# Side-chain edits in a nanobody directed at the toxin RelE2

An aspartate on one helix of the toxin RelE2 stood out in this binding site, because three consecutive residues of the starting nanobody (VHH) formed backbone hydrogen bonds to it. No binding measurements entered this work; every structure and outcome was predicted.

Target sequence: MNIKFSGRAEADLDAIHDYIARHNEAAAERVIQRILQAVAVLENFPLLGRDGSVDGTREFPIARLPYFVVYRIVDEAQLRVLTIMHTARQYPPS

Starting nanobody: EVQLVESGGGVVQPGRSLRLSCAASGFDISFYSMHWVRQAPGKGLEWIGNIGSDGSTNYNPSLKSLVTISRDDSTNTLYLQMNSLRAEDTAIYYCARGLFHTGRLNYWGKGTLVTVSS

Predicted starting complex, target first:
Amino acid sequence: MNIKFSGRAEADLDAIHDYIARHNEAAAERVIQRILQAVAVLENFPLLGRDGSVDGTREFPIARLPYFVVYRIVDEAQLRVLTIMHTARQYPPS
Amino acid sequence: EVQLVESGGGVVQPGRSLRLSCAASGFDISFYSMHWVRQAPGKGLEWIGNIGSDGSTNYNPSLKSLVTISRDDSTNTLYLQMNSLRAEDTAIYYCARGLFHTGRLNYWGKGTLVTVSS
């Protein structure tokens, strides 16, 4: 299963990094690496996420972090990460 | 620990080709936008190009015909192939890791010196 990040998910990663790095660059790096490790698990086990609140999506919470991955299984070969949400933020937006 | 180590620099004659390597550790380069940047003596930083997580490449238009960026995910290594080298290509060459969307470079190697001299 090949993983692709949407532009929104890439922007979310940048925002998470920048938010944490204002006070602790090393912590920002660790959080990003843990998010990427969680996404990598889905490469082998794409059905681990629960059915998402938006039709056609799945949601995978990241252990011991206040984030979850929103993704879609595009086909047998491709998984697309749509956004990475903080658990305290409203999803879907609006 | 995130580390980037460039190698393959040295003195080369004009017109020759050279391939630089950047060994990455502490992260998987296949998830990131990886960049090459150079700095000629007495000049500012010049962006050469990048390879994105999807394997797509983008190049500085002034260098596009002279350079190729590639990577080997199995060895976690980034490459810069440079052809038809000229004296103005003399510079310190850096690899760098960008943020995912903006491409802002937040981790840099120490650089490798390339001197093009007859």
């Amino acid at each position: 299963m090949n993983i692709k990040f949407s532009g929104r998910a890439e922007a979310d990663l940048d925002a998470i990094h920048d938010y944490i790095a204002r006070h602790n660059e090393a912590a920002a790096e660790r959080v990003i690496q843990r998010i990427l490790q969680a996404v990598a698990v889905l490469e082998n086990f794409p059905l681990l996420g629960r059915d998402g609140s938006v039709d056609g999506t799945r949601e995978f919470p990241i252990a011991r972090l206040p984030y979850f991955v929103v993704y879609r299984i595009v086909d047998e070969a491709q998984l697309r990460v749509l956004t990475i949400m903080h658990t305290a933020r409203q999803y879907p937006p609006s | 620990e995130v580390q980037l180590v460039e190698s393959g620099g040295g003195v080369v004659q004009p017109g020759r080709s050279l391939r630089l390597s950047c060994a990455a550790s502490g992260f998987d380069i296949s998830f990131y936008s990886m960049h090459w940047v150079r700095q000629a003596p007495g000049k500012g930083l010049e962006w050469i190009g990048n390879i994105g997580s999807d394997g797509s490449t983008n190049y500085n238009p002034s260098l596009k015909s002279l350079v190729t960026i590639s990577r080997d995910d199995s060895t976690n290594t980034l490459y810069l192939q440079m052809n038809s080298l000229r004296a103005e290509d003399t510079a310190i060459y850096y690899c760098a890791r960008g943020l995912f969307h903006t491409g802002r470079l937040n981790y840099w190697g120490k650089g490798t010196l390339v001197t093009v001299s007859s």

Residues were numbered sequentially along each chain, without an antibody numbering scheme. The aspartate was target Asp14, and its partners were binder Phe100, His101 and Thr102 in CDR3. Each round edited the parent sequence, meaning the best nanobody up to that point.

## Round 1: arginine in place of Tyr107

The predicted effect of arginine in place of Tyr107 on binding was detrimental. This CDR3 tyrosine had only grazed target Glu25 and Glu29. Although a positive charge might have suited them, the variant could not be placed reliably, leaving the loss unexplained. The edit was dropped.

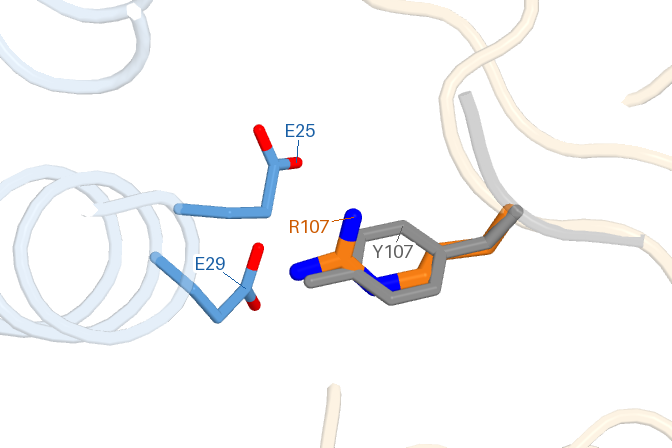
Arginine (orange) in place of Tyr107 (gray), overlaid on the parent pose beside target Glu25 and Glu29 (blue). Throughout, dashed lines are the polar contacts of just the one model drawn; the text follows the consensus of the predictions, so the two can differ.

## Round 2: glutamate in place of Phe27, tyrosine in place of Arg104

With Glu27 and Tyr104 in place, the target was predicted to be engaged far worse than by the parent sequence, which was retained. Phe27 in CDR1 had brushed target Gln33, while Arg104 in CDR3 had formed a salt bridge with target Asp18. No dependable pose emerged. Both edits made the binder more negative against an acidic surface, a plausible shared cause.

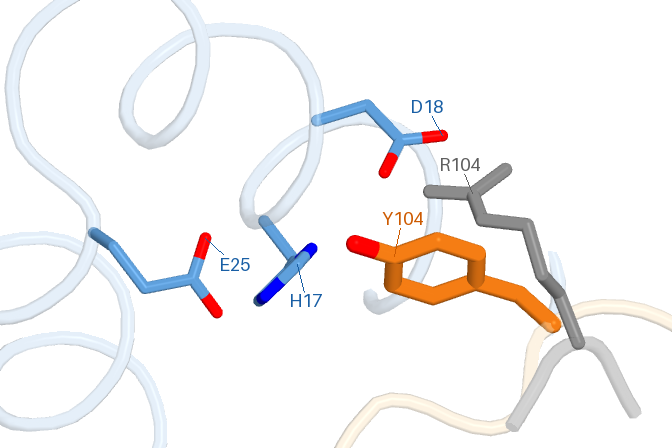
Tyrosine in place of Arg104, overlaid on the parent pose near target His17, Asp18 and Glu25.

## Round 3: alanine in place of Gly98, arginine in place of Tyr107

The Ala98/Arg107 variant's predicted affinity for the target increased. Arg107 now packed against target Glu25 and formed salt bridges with both Glu25 and Glu29. Position 98 made no lasting target contact before or after. Since Arg107 alone had been detrimental, alanine may have helped by restricting CDR3 to a shape that presented the arginine well. Both edits entered the parent sequence.

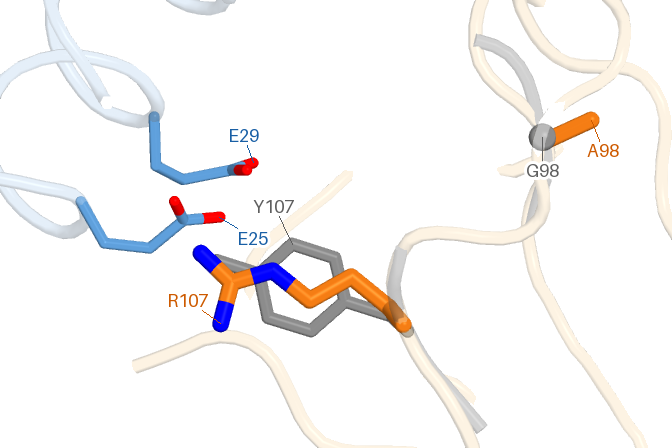
Alanine in place of Gly98 and arginine in place of Tyr107, with target Glu25 and Glu29.

## Round 4: valine in place of Phe31

The Val31 variant was annotated as strongly affinity-lowering in the predictions and was set aside. In CDR1, Phe31 had rested against target Phe5 and Leu36. The variant's pose was uncertain, but the short, branched valine probably could not cover this hydrophobic patch.

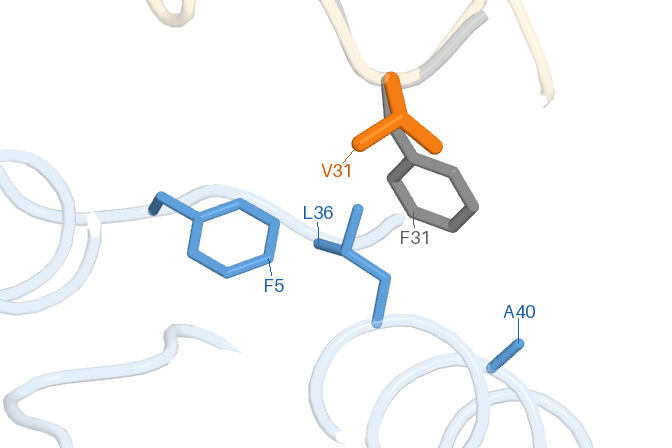
Valine in place of Phe31, overlaid on the parent pose near target Phe5, Leu36 and Ala40.

## Round 5: arginine in place of Tyr32, aspartate in place of Phe100

The computed effect of Arg32 and Asp100 on binding was severely detrimental. Tyr32 in CDR1 had lain against target Leu36, and Phe100 against Glu10, Leu13, Ile32 and Leu36. The variant gave no reliable complex. Charges were probably costly on this largely nonpolar surface, although the two edits' contributions were not separated. Neither was kept.

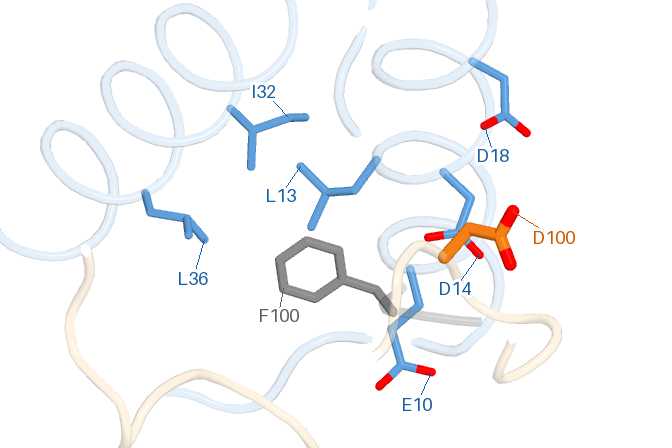
Aspartate in place of Phe100, overlaid on the parent pose near target Glu10, Leu13, Asp14, Ile32 and Leu36.

## Round 6: lysine in place of Arg97, histidine in place of Leu99

With Lys97 and His99 in CDR3, modelled engagement of the target was far worse than for the parent sequence, which stayed unchanged. Arg97 had formed a salt bridge with target Glu29, and Leu99 had packed against Asp14 and His17. Lysine preserved the charge but perhaps not the geometry of the bridge. Without a trustworthy pose or either single edit, the cause remained open.

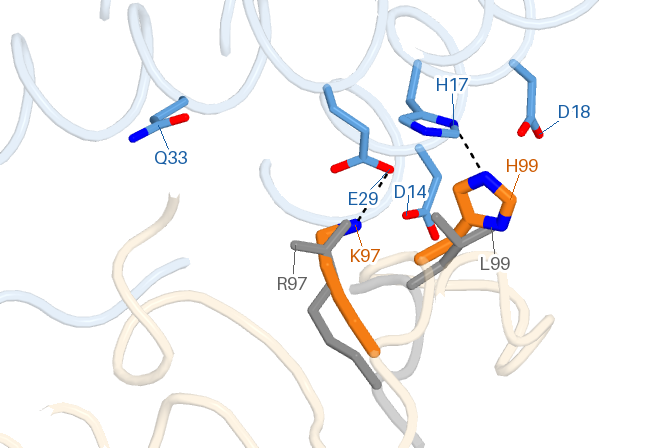
Lysine in place of Arg97 and histidine in place of Leu99, with target Asp14, His17 and Glu29.

## Round 7: alanine in place of Phe27

The Ala27 variant's predicted affinity decreased, and the edit was discarded. Both side chains only skimmed target Glu29 and Gln33, but binder Asn106 lost its hydrogen bond to target His17. The ring may therefore have supported the binding loops indirectly.

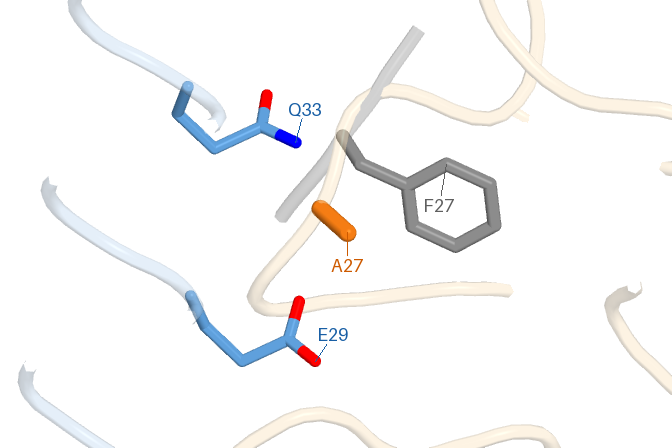
Alanine in place of Phe27, with target Glu29 and Gln33.

## Round 8: arginine in place of His101

The Arg101 variant was computed to be affinity-enhancing. His101 had packed against target Gly7, Glu10 and Ala11 and hydrogen-bonded to the Gly7 backbone. Arginine gave up the Gly7 contacts in this model, kept the others along with the backbone bond to Asp14, and added a salt bridge to Glu10. That charge pair probably outweighed the loss, and the edit was carried forward.

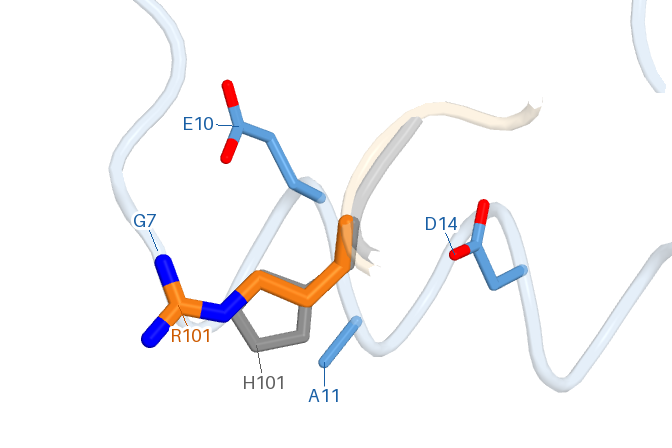
Arginine in place of His101, with target Gly7, Glu10, Ala11 and Asp14.

## Round 9: arginine in place of Leu99

The predicted effect of arginine in place of Leu99 on binding was favorable. Arg99 still lay against target Asp14, but exchanged packing on His17 for a salt bridge with Asp18. Binder Arg104 lost its own bridge to Asp18, and Thr102 its side-chain hydrogen bond to Asp14. The contacts thus showed no obvious net gain, though position 99 may have offered a better approach to Asp18. Arg99 joined the parent sequence.

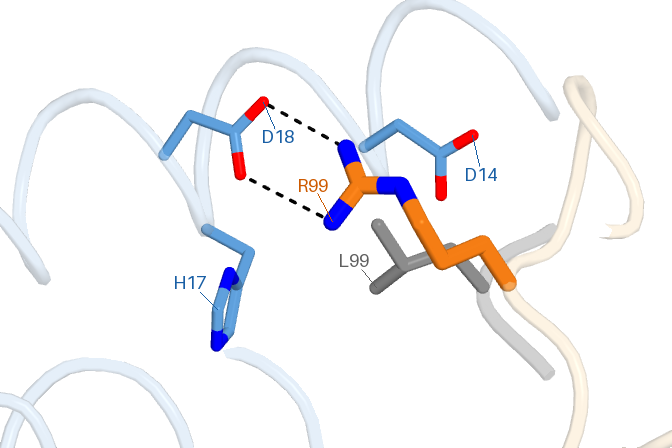
Arginine in place of Leu99, with target Asp14, His17 and Asp18.

## Round 10: phenylalanine in place of Arg99

With Phe99 in place, the target was expected to be engaged worse than by the parent sequence. The ring packed against target Asp14 and His17, much as leucine had, but apparently could not compensate for the lost Asp18 salt bridge. Arginine stayed.

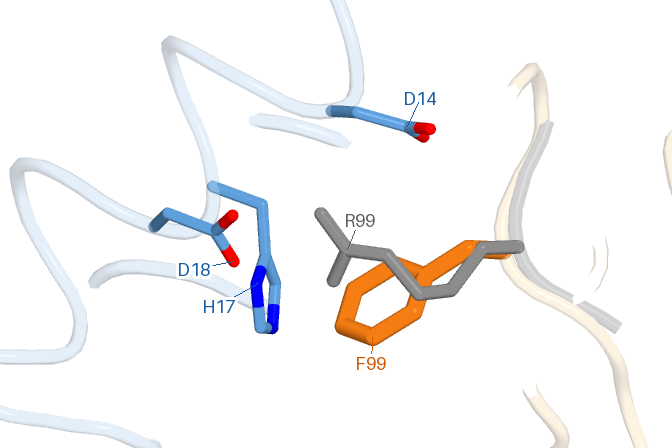
Phenylalanine in place of Arg99, with target Asp14, His17 and Asp18.

## Round 11: methionine in place of Phe31

The Met31 variant's modelled affinity decreased sharply, and it was not adopted. Methionine retained contact with target Leu36 and reached Gln37 but left Phe5, while binder Arg101 lost its bridge to Glu10. Together with the valine result, this suggested that hydrophobicity alone was insufficient and that an aromatic ring against Phe5 mattered.

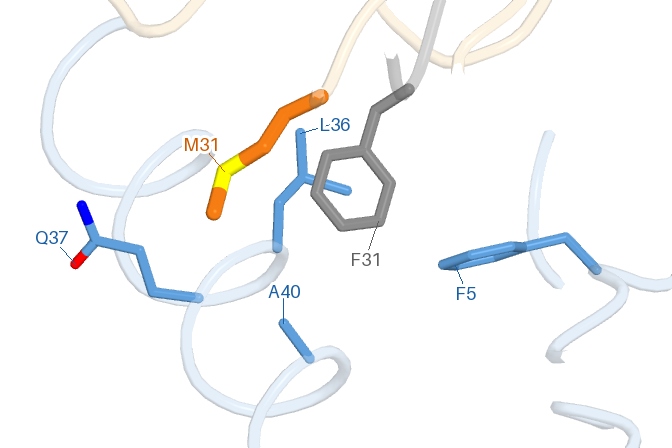
Methionine in place of Phe31, with target Phe5, Leu36, Gln37 and Ala40.

## Round 12: histidine in place of Phe27, tyrosine in place of Arg99

The His27/Tyr99 variant was predicted to be strongly affinity-lowering. Position 27 remained at the fringe of target Glu29 and Gln33. Tyr99 packed against target Asp14 and His17 and replaced the Asp18 salt bridge with a hydrogen bond. Losing the charge pair may have contributed, but this round isolated neither edit, and both were dropped.

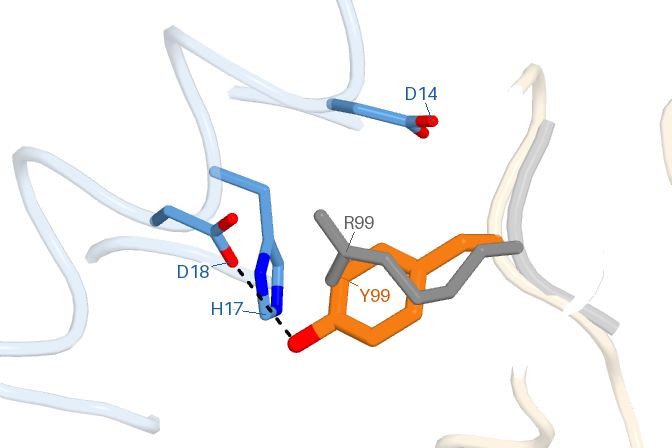
Tyrosine in place of Arg99, with target Asp14, His17 and Asp18.

## Round 13: glutamate in place of Gly26

The computed effect of glutamate in place of Gly26 on binding was roughly neutral. This CDR1 position had only marginal contact with target Glu29 and Gln33 in either form, so the added charge probably faced solvent. The parent sequence was kept.

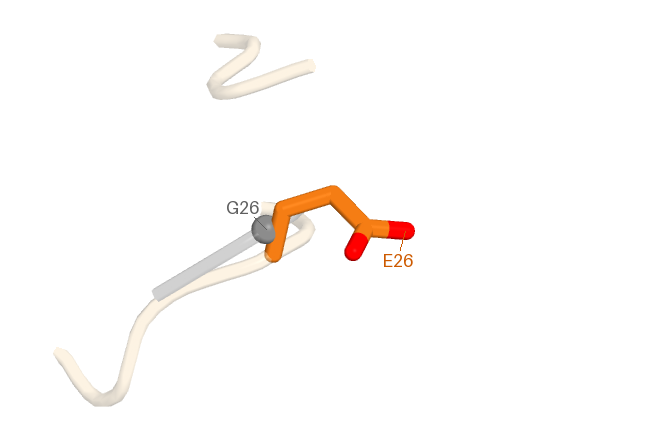
Glutamate in place of Gly26, with no target residue near enough to be drawn.

## Round 14: serine in place of Arg99

With Ser99 in place, predicted engagement was far worse than for the parent sequence, and the edit was rejected. No pose could be assigned with confidence. Small and uncharged, serine presumably supplied neither arginine's packing against target Asp14 nor its bridge to Asp18.

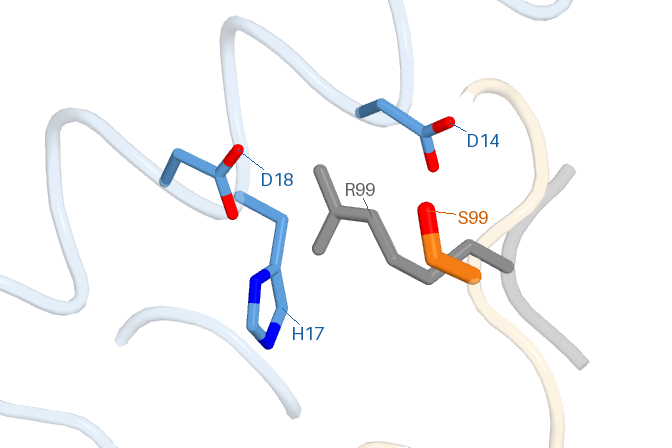
Serine in place of Arg99, with target Asp14, His17 and Asp18.

## Round 15: histidine in place of Phe27, lysine in place of Arg101

The His27/Lys101 variant's predicted affinity was approximately maintained, and the parent sequence stood. His27 now packed against target Gln33. Lys101 kept contact with target Glu10 and Ala11 and the backbone bond to Asp14, but lacked the Glu10 salt bridge and the Gly7 contact seen in the parent model. Binder Phe100 also lost contact with Ile32. The contacts did not explain this tolerance, which hinted that Tyr99 had been the larger liability in round 12.

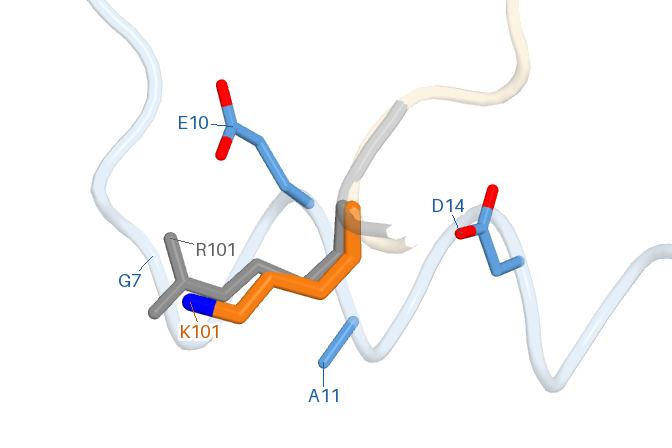
Lysine in place of Arg101, with target Gly7, Glu10, Ala11 and Asp14.

## Round 16: tyrosine in place of Arg99, asparagine in place of Phe100

The Tyr99/Asn100 variant was annotated as strongly affinity-lowering by prediction. The pose shifted: Tyr99 took over Phe100's place against target Glu10, Leu13, Ile32 and Leu36, while Asn100 met Phe5 and the Ile3 backbone. Binder Phe31 slid from target Phe5 and Leu36 to Gln33 and Gln37. Refilling one hydrophobic site thus seemed to displace the ring from the other. Neither edit was retained.

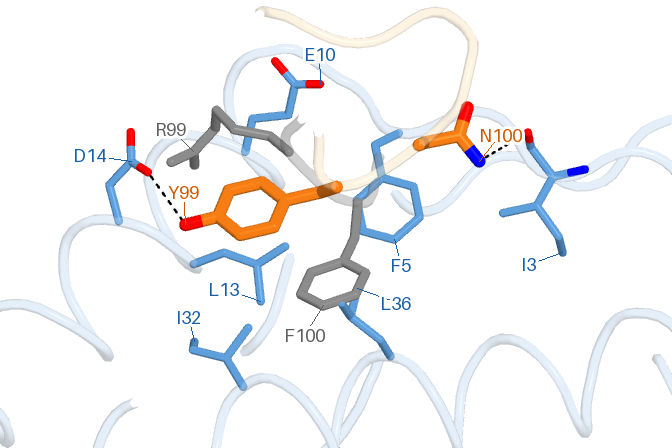
Tyrosine in place of Arg99 and asparagine in place of Phe100, with the parent overlaid on the new pose near target Ile3, Phe5, Leu13, Ile32 and Leu36.

## The resulting design and the target's preferences

The best design arose in round 9 and carried Ala98, Arg99, Arg101 and Arg107. Its predicted binding was far better than that of the starting nanobody, and its interface was modelled with confidence.

Final nanobody: EVQLVESGGGVVQPGRSLRLSCAASGFDISFYSMHWVRQAPGKGLEWIGNIGSDGSTNYNPSLKSLVTISRDDSTNTLYLQMNSLRAEDTAIYYCARARFRTGRLNRWGKGTLVTVSS

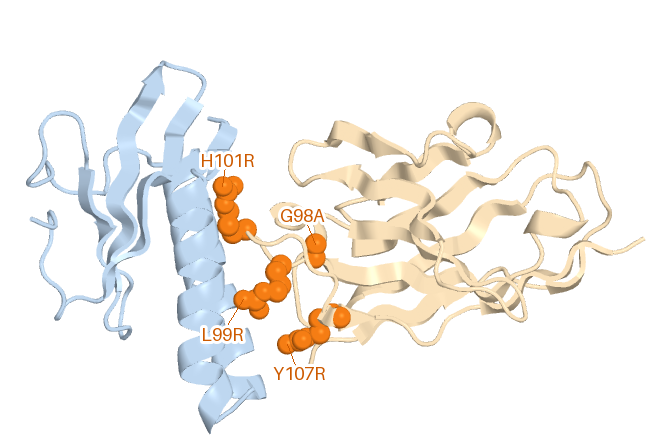
The final complex, with the target in pale blue, the binder in pale orange and the side chains that differ from the start as orange spheres.

The predictions favored an aromatic core, with binder Phe31 against target Phe5 and Leu36, Tyr32 against Gln33 and Leu36, and Phe100 against Leu13, Ile32 and Leu36. Beside it, the backbone of binder residues 100 to 102 held target Asp14.

Around that core they favored long, positive CDR3 side chains facing the target's acids: Arg97 with Glu29, Arg99 with Asp18, Arg101 with Glu10, and Arg107 with Glu25, the last helping only alongside Ala98. Glutamate was tolerated at position 26, as was His27 combined with Lys101. They disfavored nonaromatic replacements for Phe31, uncharged residues at 99, alanine at 27, and paired edits that put a polar or charged residue at 100.